Fitting a minibinder to a receiver domain

How does a single helix cover a surface that is part oily and part charged? This site on the Cyclic-phosphate processing Receiver domain-containing protein mixes tyrosine, proline and isoleucine with acidic and basic side chains. A binder has to shield the nonpolar groups without stranding the charges beside them.

Target sequence: MELTKRLLFLDEIRYPIEAHHYTKQDIFLRKDWHIVRNYEQFVSRILEKGLPEMISFDHDLADEHYLNPDSQEFVEKTGYDCAKWLVEYCMDNYLDLPKFYCHSMNPVGKENIESLLKNFKNY

Starting minibinder, 65 residues: MTKEEKKEELEPKAAKQILKNVEKGVKDFRDLIEKKGLSLEFAKIYFEQSIDESIDNAEDELDRV

All structures and binding outcomes here are computed, and none has been measured. The binder's second helix lies across target Y15, P16, I17 and I35, among the charged target residues K5, E18, K31, R37 and E48. Each mutant is made from the best design so far, called the parent, and compared with it.

1. What does D60T do at the edge of the interface? Binder D60 only grazes target H34, R45 and K49. Result: Predicted binding is essentially unchanged, and the starting design remains the parent. T60 brushes target E48, and elsewhere the salt bridge from binder E48 to target K31 is lost. Position 60 seems too lightly engaged for its charge to matter much.

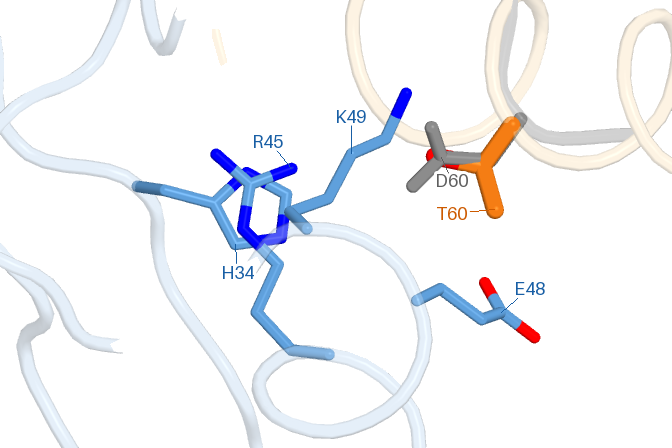
D60T near target H34, R45, E48 and K49, with the old side chain gray, the new one orange and target residues blue. The close-ups each come from a single predicted structure, whose polar contacts are dashed; the text goes by what most predictions agree on, which may be fewer bonds.

2. What happens when E53K reverses a charge? Binder E53 hydrogen-bonds to target Y15, rests against Y15 and I35, and forms a salt bridge with R37. Result: The edit is predicted to improve binding, and this mutant becomes the parent. K53 lies against target Y15, I35 and R37. Its carbon chain may cover that surface well, but it gives up the polar bonds and puts a positive charge near R37, so the contacts do not explain the gain.

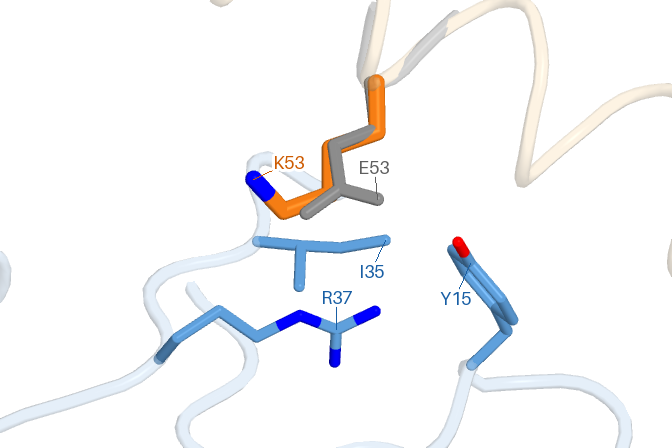
E53K beside target Y15, I35 and R37.

3. Can arginine stand in for tyrosine in Y46R? Binder Y46 lies against target Y15, I17 and E18. Result: Predicted binding is sharply reduced, and the edit is set aside. The mutant has no reliably modelled position on the target, so there are no new contacts to read. One possibility is that this parent, which already has K53 near target R37, cannot absorb another positive charge.

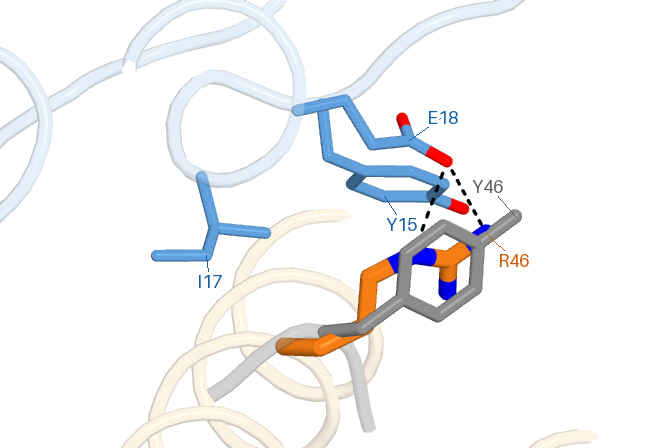
Y46R with target Y15, I17 and E18.

4. How does the neutral amide of D52Q compare with an acid? Binder D52 forms a salt bridge with target K5. Result: The modelled interface deteriorates severely, and the parent keeps D52. Again the complex cannot be placed with confidence. Glutamine both removes the charge and lengthens the side chain, and this mutant cannot separate those effects.

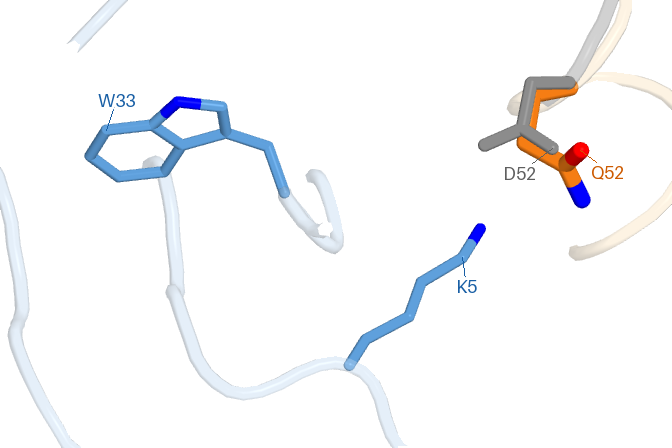
D52Q near target K5 and W33.

5. What comes of Y46R+K53E+D60T? In the parent, binder Y46 touches target Y15, I17 and E18, K53 touches target Y15, I35 and R37, and D60 skims target H34. Result: Predicted affinity rises, and all three edits carry forward. R46 stays against target Y15 and I17 and adds a salt bridge to E18. E53 regains its hydrogen bond to target Y15 and its bridge to R37, while T60 remains peripheral. The same arginine fared badly in mutant 3, so its value depends on its companions. Plausibly, R46 and E53 work as a pair, each facing an opposite charge on the target.

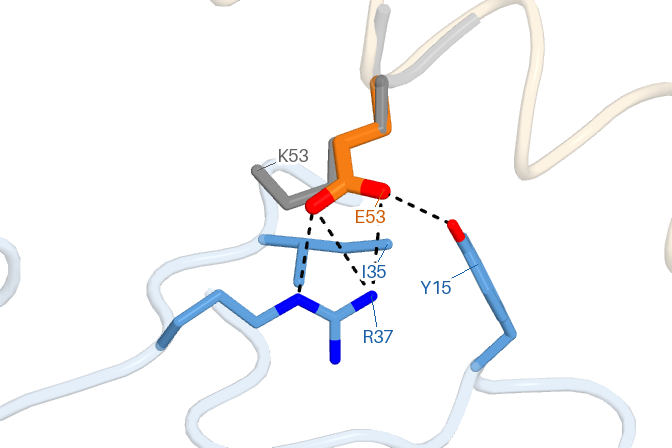
K53E, one of the edits in this mutant, with target Y15, I35 and R37.

6. What is the effect of E23K+K36E+L38A+E59N? These binder positions lie in the first helix (23 and 36), the connecting loop (38) and the second helix (59), and none makes lasting contact with the target. Result: The mutant is a better predicted binder and becomes the parent. The new residues make no lasting contact either. A change in the binder's own fold or charge distribution could be responsible, but no single edit can take the credit.

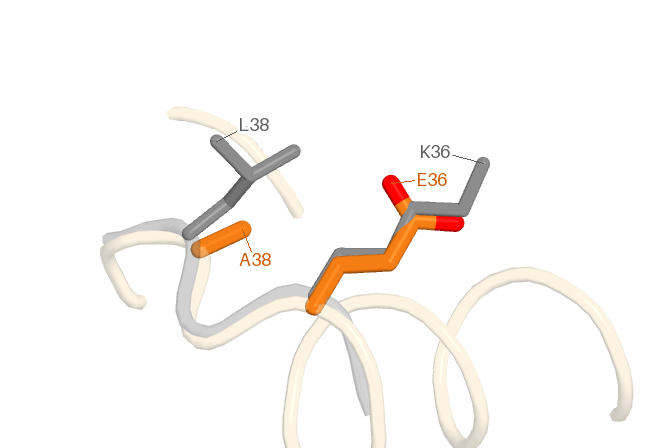
L38A and K36E, with no target residue close enough to draw.

7. How does the end of the second helix respond to R64V? Binder R64 forms a salt bridge with target E48. Result: The edit is predicted to impair binding and is dropped. V64 has no lasting hold on the target, and a neighboring bridge, from binder D63 to target K49, also disappears. The long, charged arginine probably tethers this end of the helix in a way that a short nonpolar side chain cannot.

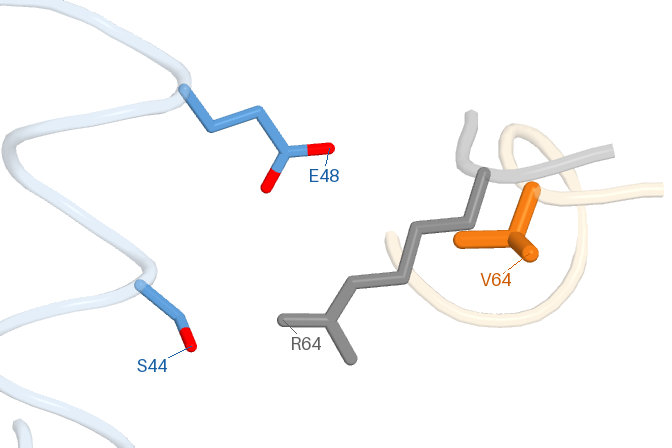
R64V near target S44 and E48.

8. What does a small hydroxyl side chain do in D52S? Binder D52 is still paired with target K5. Result: Predicted binding holds about level, so the parent stays. S52 hydrogen-bonds to target K5 in place of the salt bridge. A negative charge thus appears optional here. The trouble with glutamine in mutant 4 may have been its length, although that mutant had a different parent.

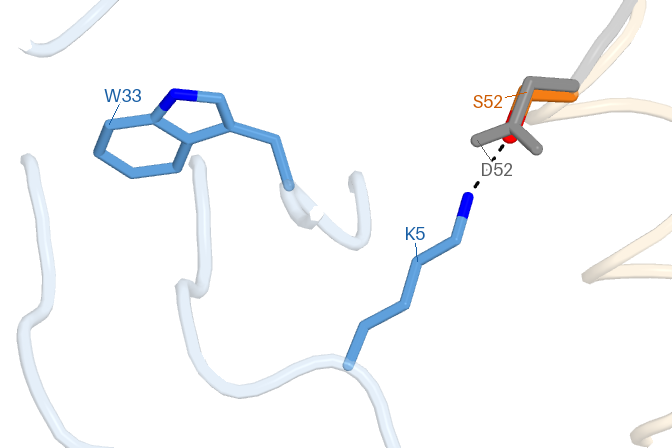
D52S near target K5 and W33.

9. How does R46H+S50Y+E53K+R64L fare? Binder R46, E53 and R64 form salt bridges with target E18, R37 and E48, respectively. Binder R46, S50 and E53 all touch target Y15. Result: Predicted affinity falls steeply, and none of the edits is kept. H46 touches target Y15, I17 and E18, Y50 meets target Y15, and K53 lies against target Y15 and I35, hydrogen-bonding to the I35 backbone. L64 is disengaged. The original bridges are gone, along with that from binder D63 to target K49. Their combined loss is a likely cause, though the bulk of Y50 could also contribute.

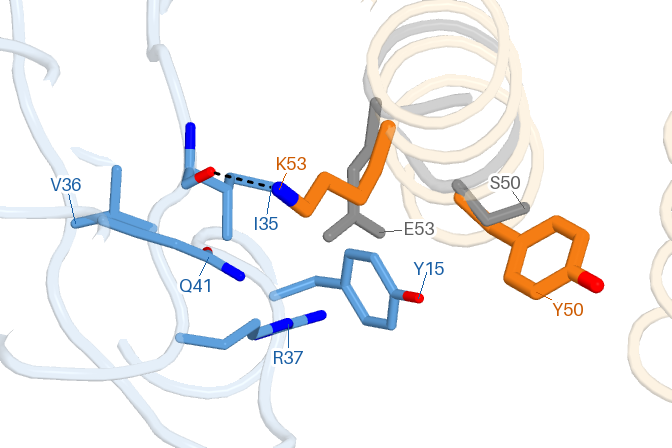
E53K and S50Y among target Y15, I35, V36, R37 and Q41.

10. What follows from D56Q+N57Q+T60D+R64H? Binder D56 forms a salt bridge with target K5 and both touches and hydrogen-bonds to target H34. Binder N57 grazes target I35, T60 grazes target H34, R45 and E48, and R64 pairs with target E48. Result: This is a poorer predicted binder, and the parent stands. Q56 keeps only its packing against target H34, Q57 loses touch, and D60 skims H34. H64 lies against target E48 with a hydrogen bond in place of the salt bridge, and binder D63 lets go of target K49. Weaker charge pairing along this stretch may explain the decline, but the edits cannot be judged separately.

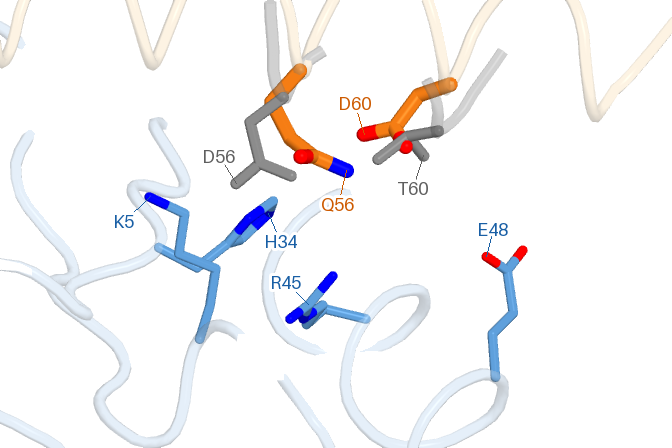
D56Q and T60D with target K5, H34, R45 and E48.

11. How does a purely nonpolar residue behave in E53I? Binder E53 lies against target Y15 and I35, with a hydrogen bond to Y15 and a salt bridge to R37. Result: Predicted binding is greatly reduced, so E53 stays. I53 touches target I35 and R37 but no longer reaches Y15. Both glutamate and lysine contact that ring, which suggests that the position needs a long, flexible side chain with a polar tip.

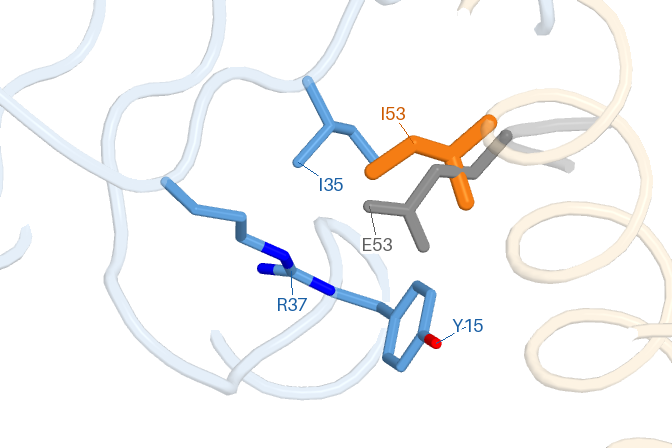
E53I beside target Y15, I35 and R37.

12. What does the longer, nonpolar side chain of D56M bring? Binder D56 makes a salt bridge to target K5 and a hydrogen bond to H34. Result: The modelled interface deteriorates, and the edit is not retained. M56 rests against both target residues without polar bonds, and the bridge from binder D63 to target K49 is lost. Methionine's length may nudge the end of the helix out of place.

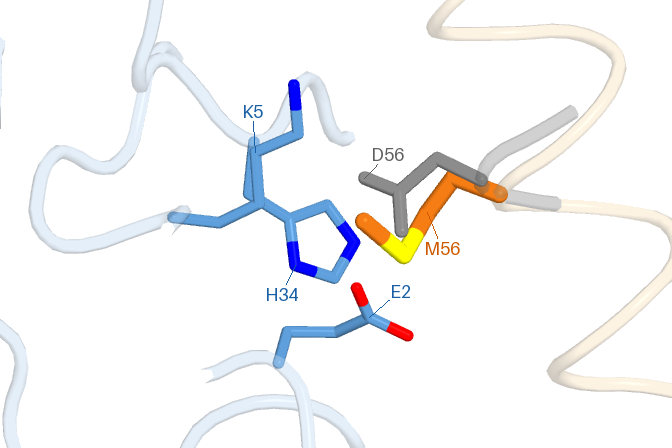
D56M near target E2, K5 and H34.

13. Does A14L, in the first helix, make a difference? Binder A14 has no persistent contact with the target. Result: Predicted binding is improved, and this mutant is the new parent. L14 stays clear of the target too, so the contacts offer no explanation. The larger side chain might pack better within the binder and steady the helix that does the binding.

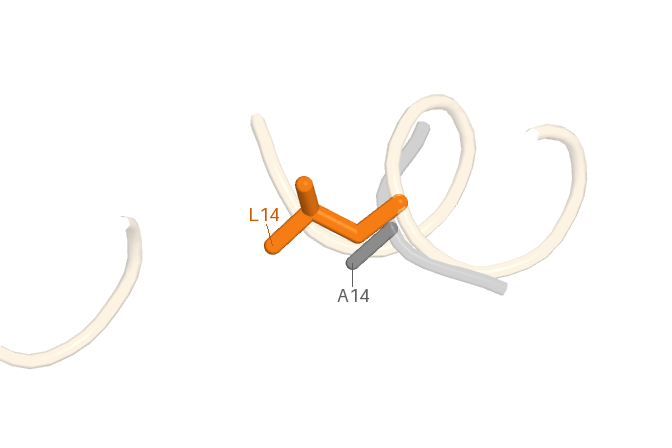
A14L, with no target residue within drawing range.

14. What about K6R, which trades one basic residue for another? Binder K6, early in the first helix, does not engage the target. Result: Predicted affinity stays about the same, and K6 is retained. R6 makes no lasting contact, and a neutral outcome is unsurprising for an edit that preserves charge away from the interface.

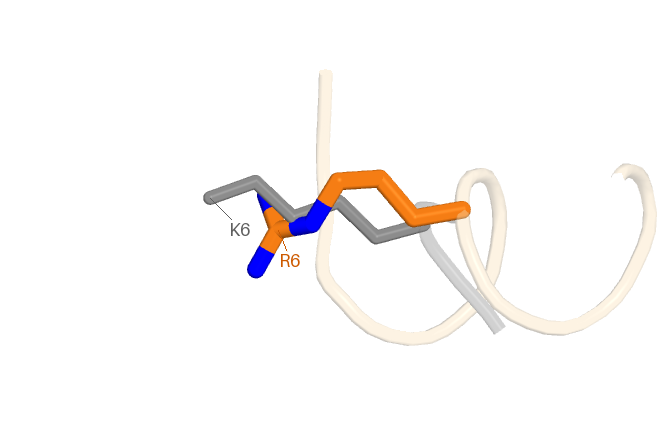
K6R, with no target residue near enough to show.

15. What happens with R46N+D63S+R64M? Binder R46, D63 and R64 pair with target E18, K49 and E48, respectively, and R46 also lies against target Y15 and I17. Result: Together the edits are predicted to impair binding severely, and they are discarded. N46 touches only target I17, while S63 and M64 make no lasting contact. Losing charge pairs at both ends of the interface probably loosens the whole helix, though each edit's share is unknown.

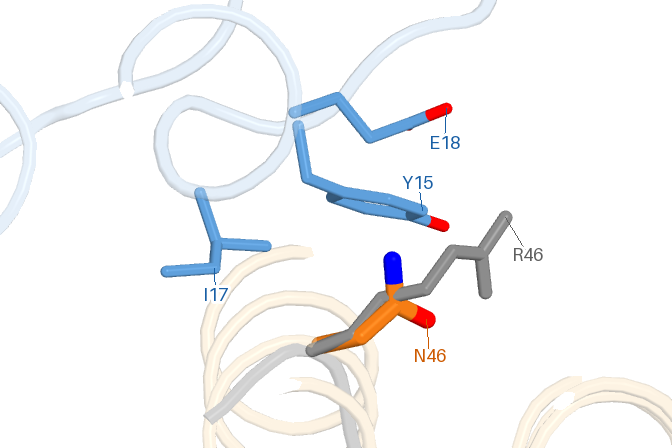
R46N with target Y15, I17 and E18.

16. Does E9I, replacing an acid with a nonpolar residue, shift anything? Binder E9 is in the first helix and has no regular partner on the target. Result: Predicted binding is effectively unchanged, and the parent remains. I9 finds no partner either. Compared with A14L, this suggests that added nonpolar bulk in the first helix helps only at particular positions.

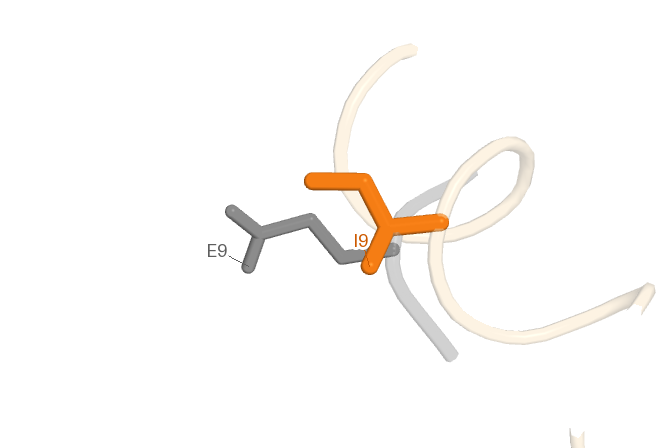
E9I, with no target residue close enough to appear.

17. How does the center respond to I45W+Q49V+D52Q? Binder I45 touches target I17, and D52 pairs with target K5. Binder Q49 lies against target Y15, P16 and I17 and hydrogen-bonds to the I17 backbone. Result: The mutant is a far poorer predicted binder and is not carried forward. No dependable arrangement of the complex emerges. Tryptophan may crowd the site, and valine's side chain cannot make the hydrogen bond. However, D52Q alone had a similar effect in mutant 4, so neither of the other edits can be singled out.

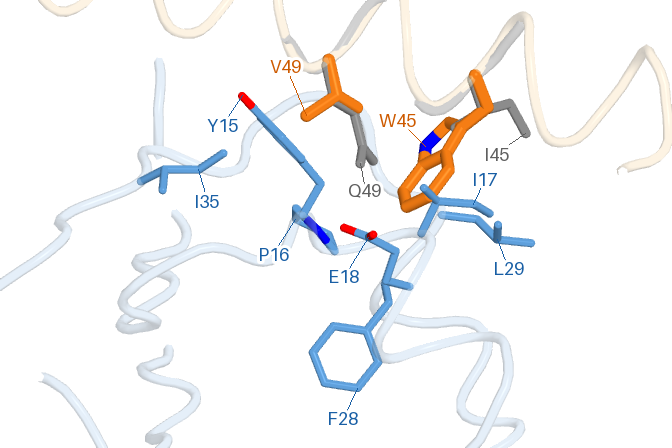
I45W and Q49V overlaid on the parent's pose, with target Y15, P16, I17, E18, F28, L29 and I35.

18. What does an aromatic ring do in Q49Y? Binder Q49 sits against target Y15, P16 and I17, bonded to the I17 backbone. Result: Predicted affinity falls sharply, and Q49 stays. Y49 touches target Y15, P16, K31, W33 and I35 and hydrogen-bonds to the backbone of R30 and W33, but it abandons I17. Binder E53 also loses its packing against target Y15 and I35, and binder D63 its bridge to target K49. The ring seems to win its own contacts by displacing the rest of the helix.

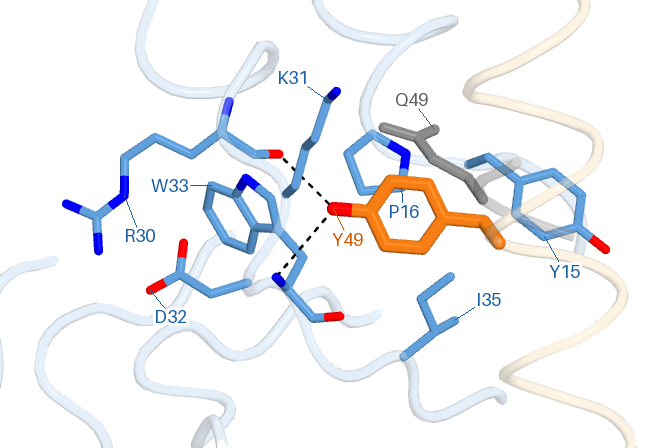
Q49Y among target Y15, P16, R30, K31, W33 and I35.

19. How does the compact, nonpolar side chain of D56V compare? Binder D56 holds target K5 by a salt bridge and H34 by a hydrogen bond and packing. Result: Predicted binding is about unchanged, and the parent keeps D56. V56 rests against target K5 and H34 without polar bonds. Methionine gave up the same bonds and fared worse, so size probably matters more than charge here.

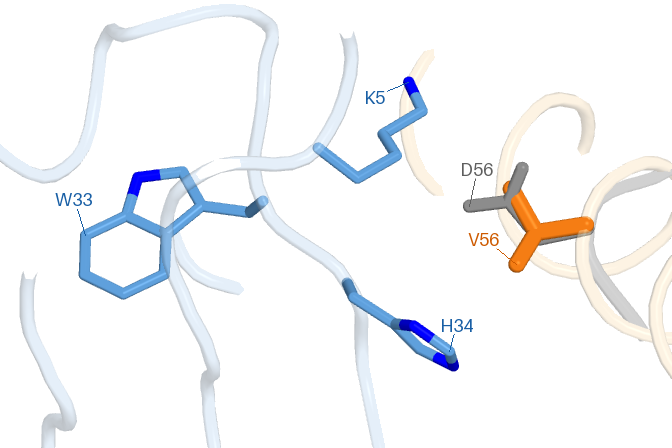
D56V near target K5, W33 and H34.

The best design overall is mutant 13, which differs from the start by A14L+E23K+K36E+L38A+Y46R+E59N+D60T. It is a far better predicted binder than the starting design, and its interface is modelled with confidence.

Final sequence: MTKEEKKEELEPKLAKQILKNVKKGVKDFRDLIEKEGASLEFAKIRFEQSIDESIDNANTELDRV

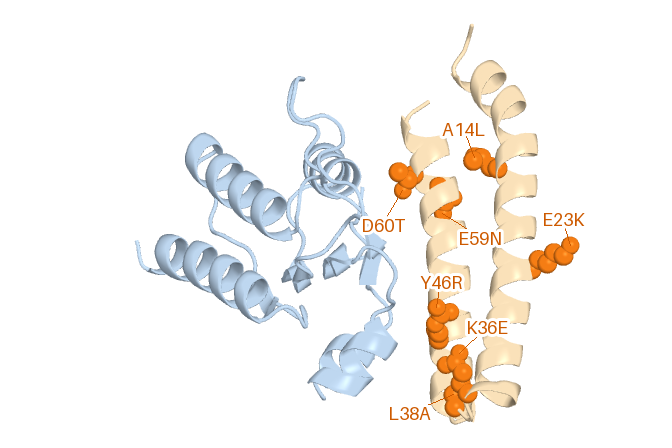
The final complex, with the target pale blue, the binder pale orange and side chains that differ from the start as orange spheres.

What does this target want? The predictions favor a helix that covers target Y15, P16 and I17, with matched charges on either side. At the center, they favor binder Q49, slim enough to reach the target I17 backbone. Binder F42 and I45 also cover target I17, and S50 touches target Y15, though none of these was varied alone. Binder R46 and E53 are favored together, laying their carbon chains against the nonpolar patch while their tips meet target E18 and R37.

Farther along, the predictions favor short side chains facing target K5 and H34: aspartate or serine at binder position 52, and aspartate or valine at 56. Binder R64 and D63 appear to secure the helix end through target E48 and K49, while position 60 is tolerant. Positions away from the target deserve attention too, as the predicted gain from L14 shows.

The predictions argue against tyrosine at binder position 49, isoleucine at 53, longer side chains at 52 and 56, and giving up the charge pair at 64. They also caution against combining R46 with K53, even though each appears in an improved design with a different partner.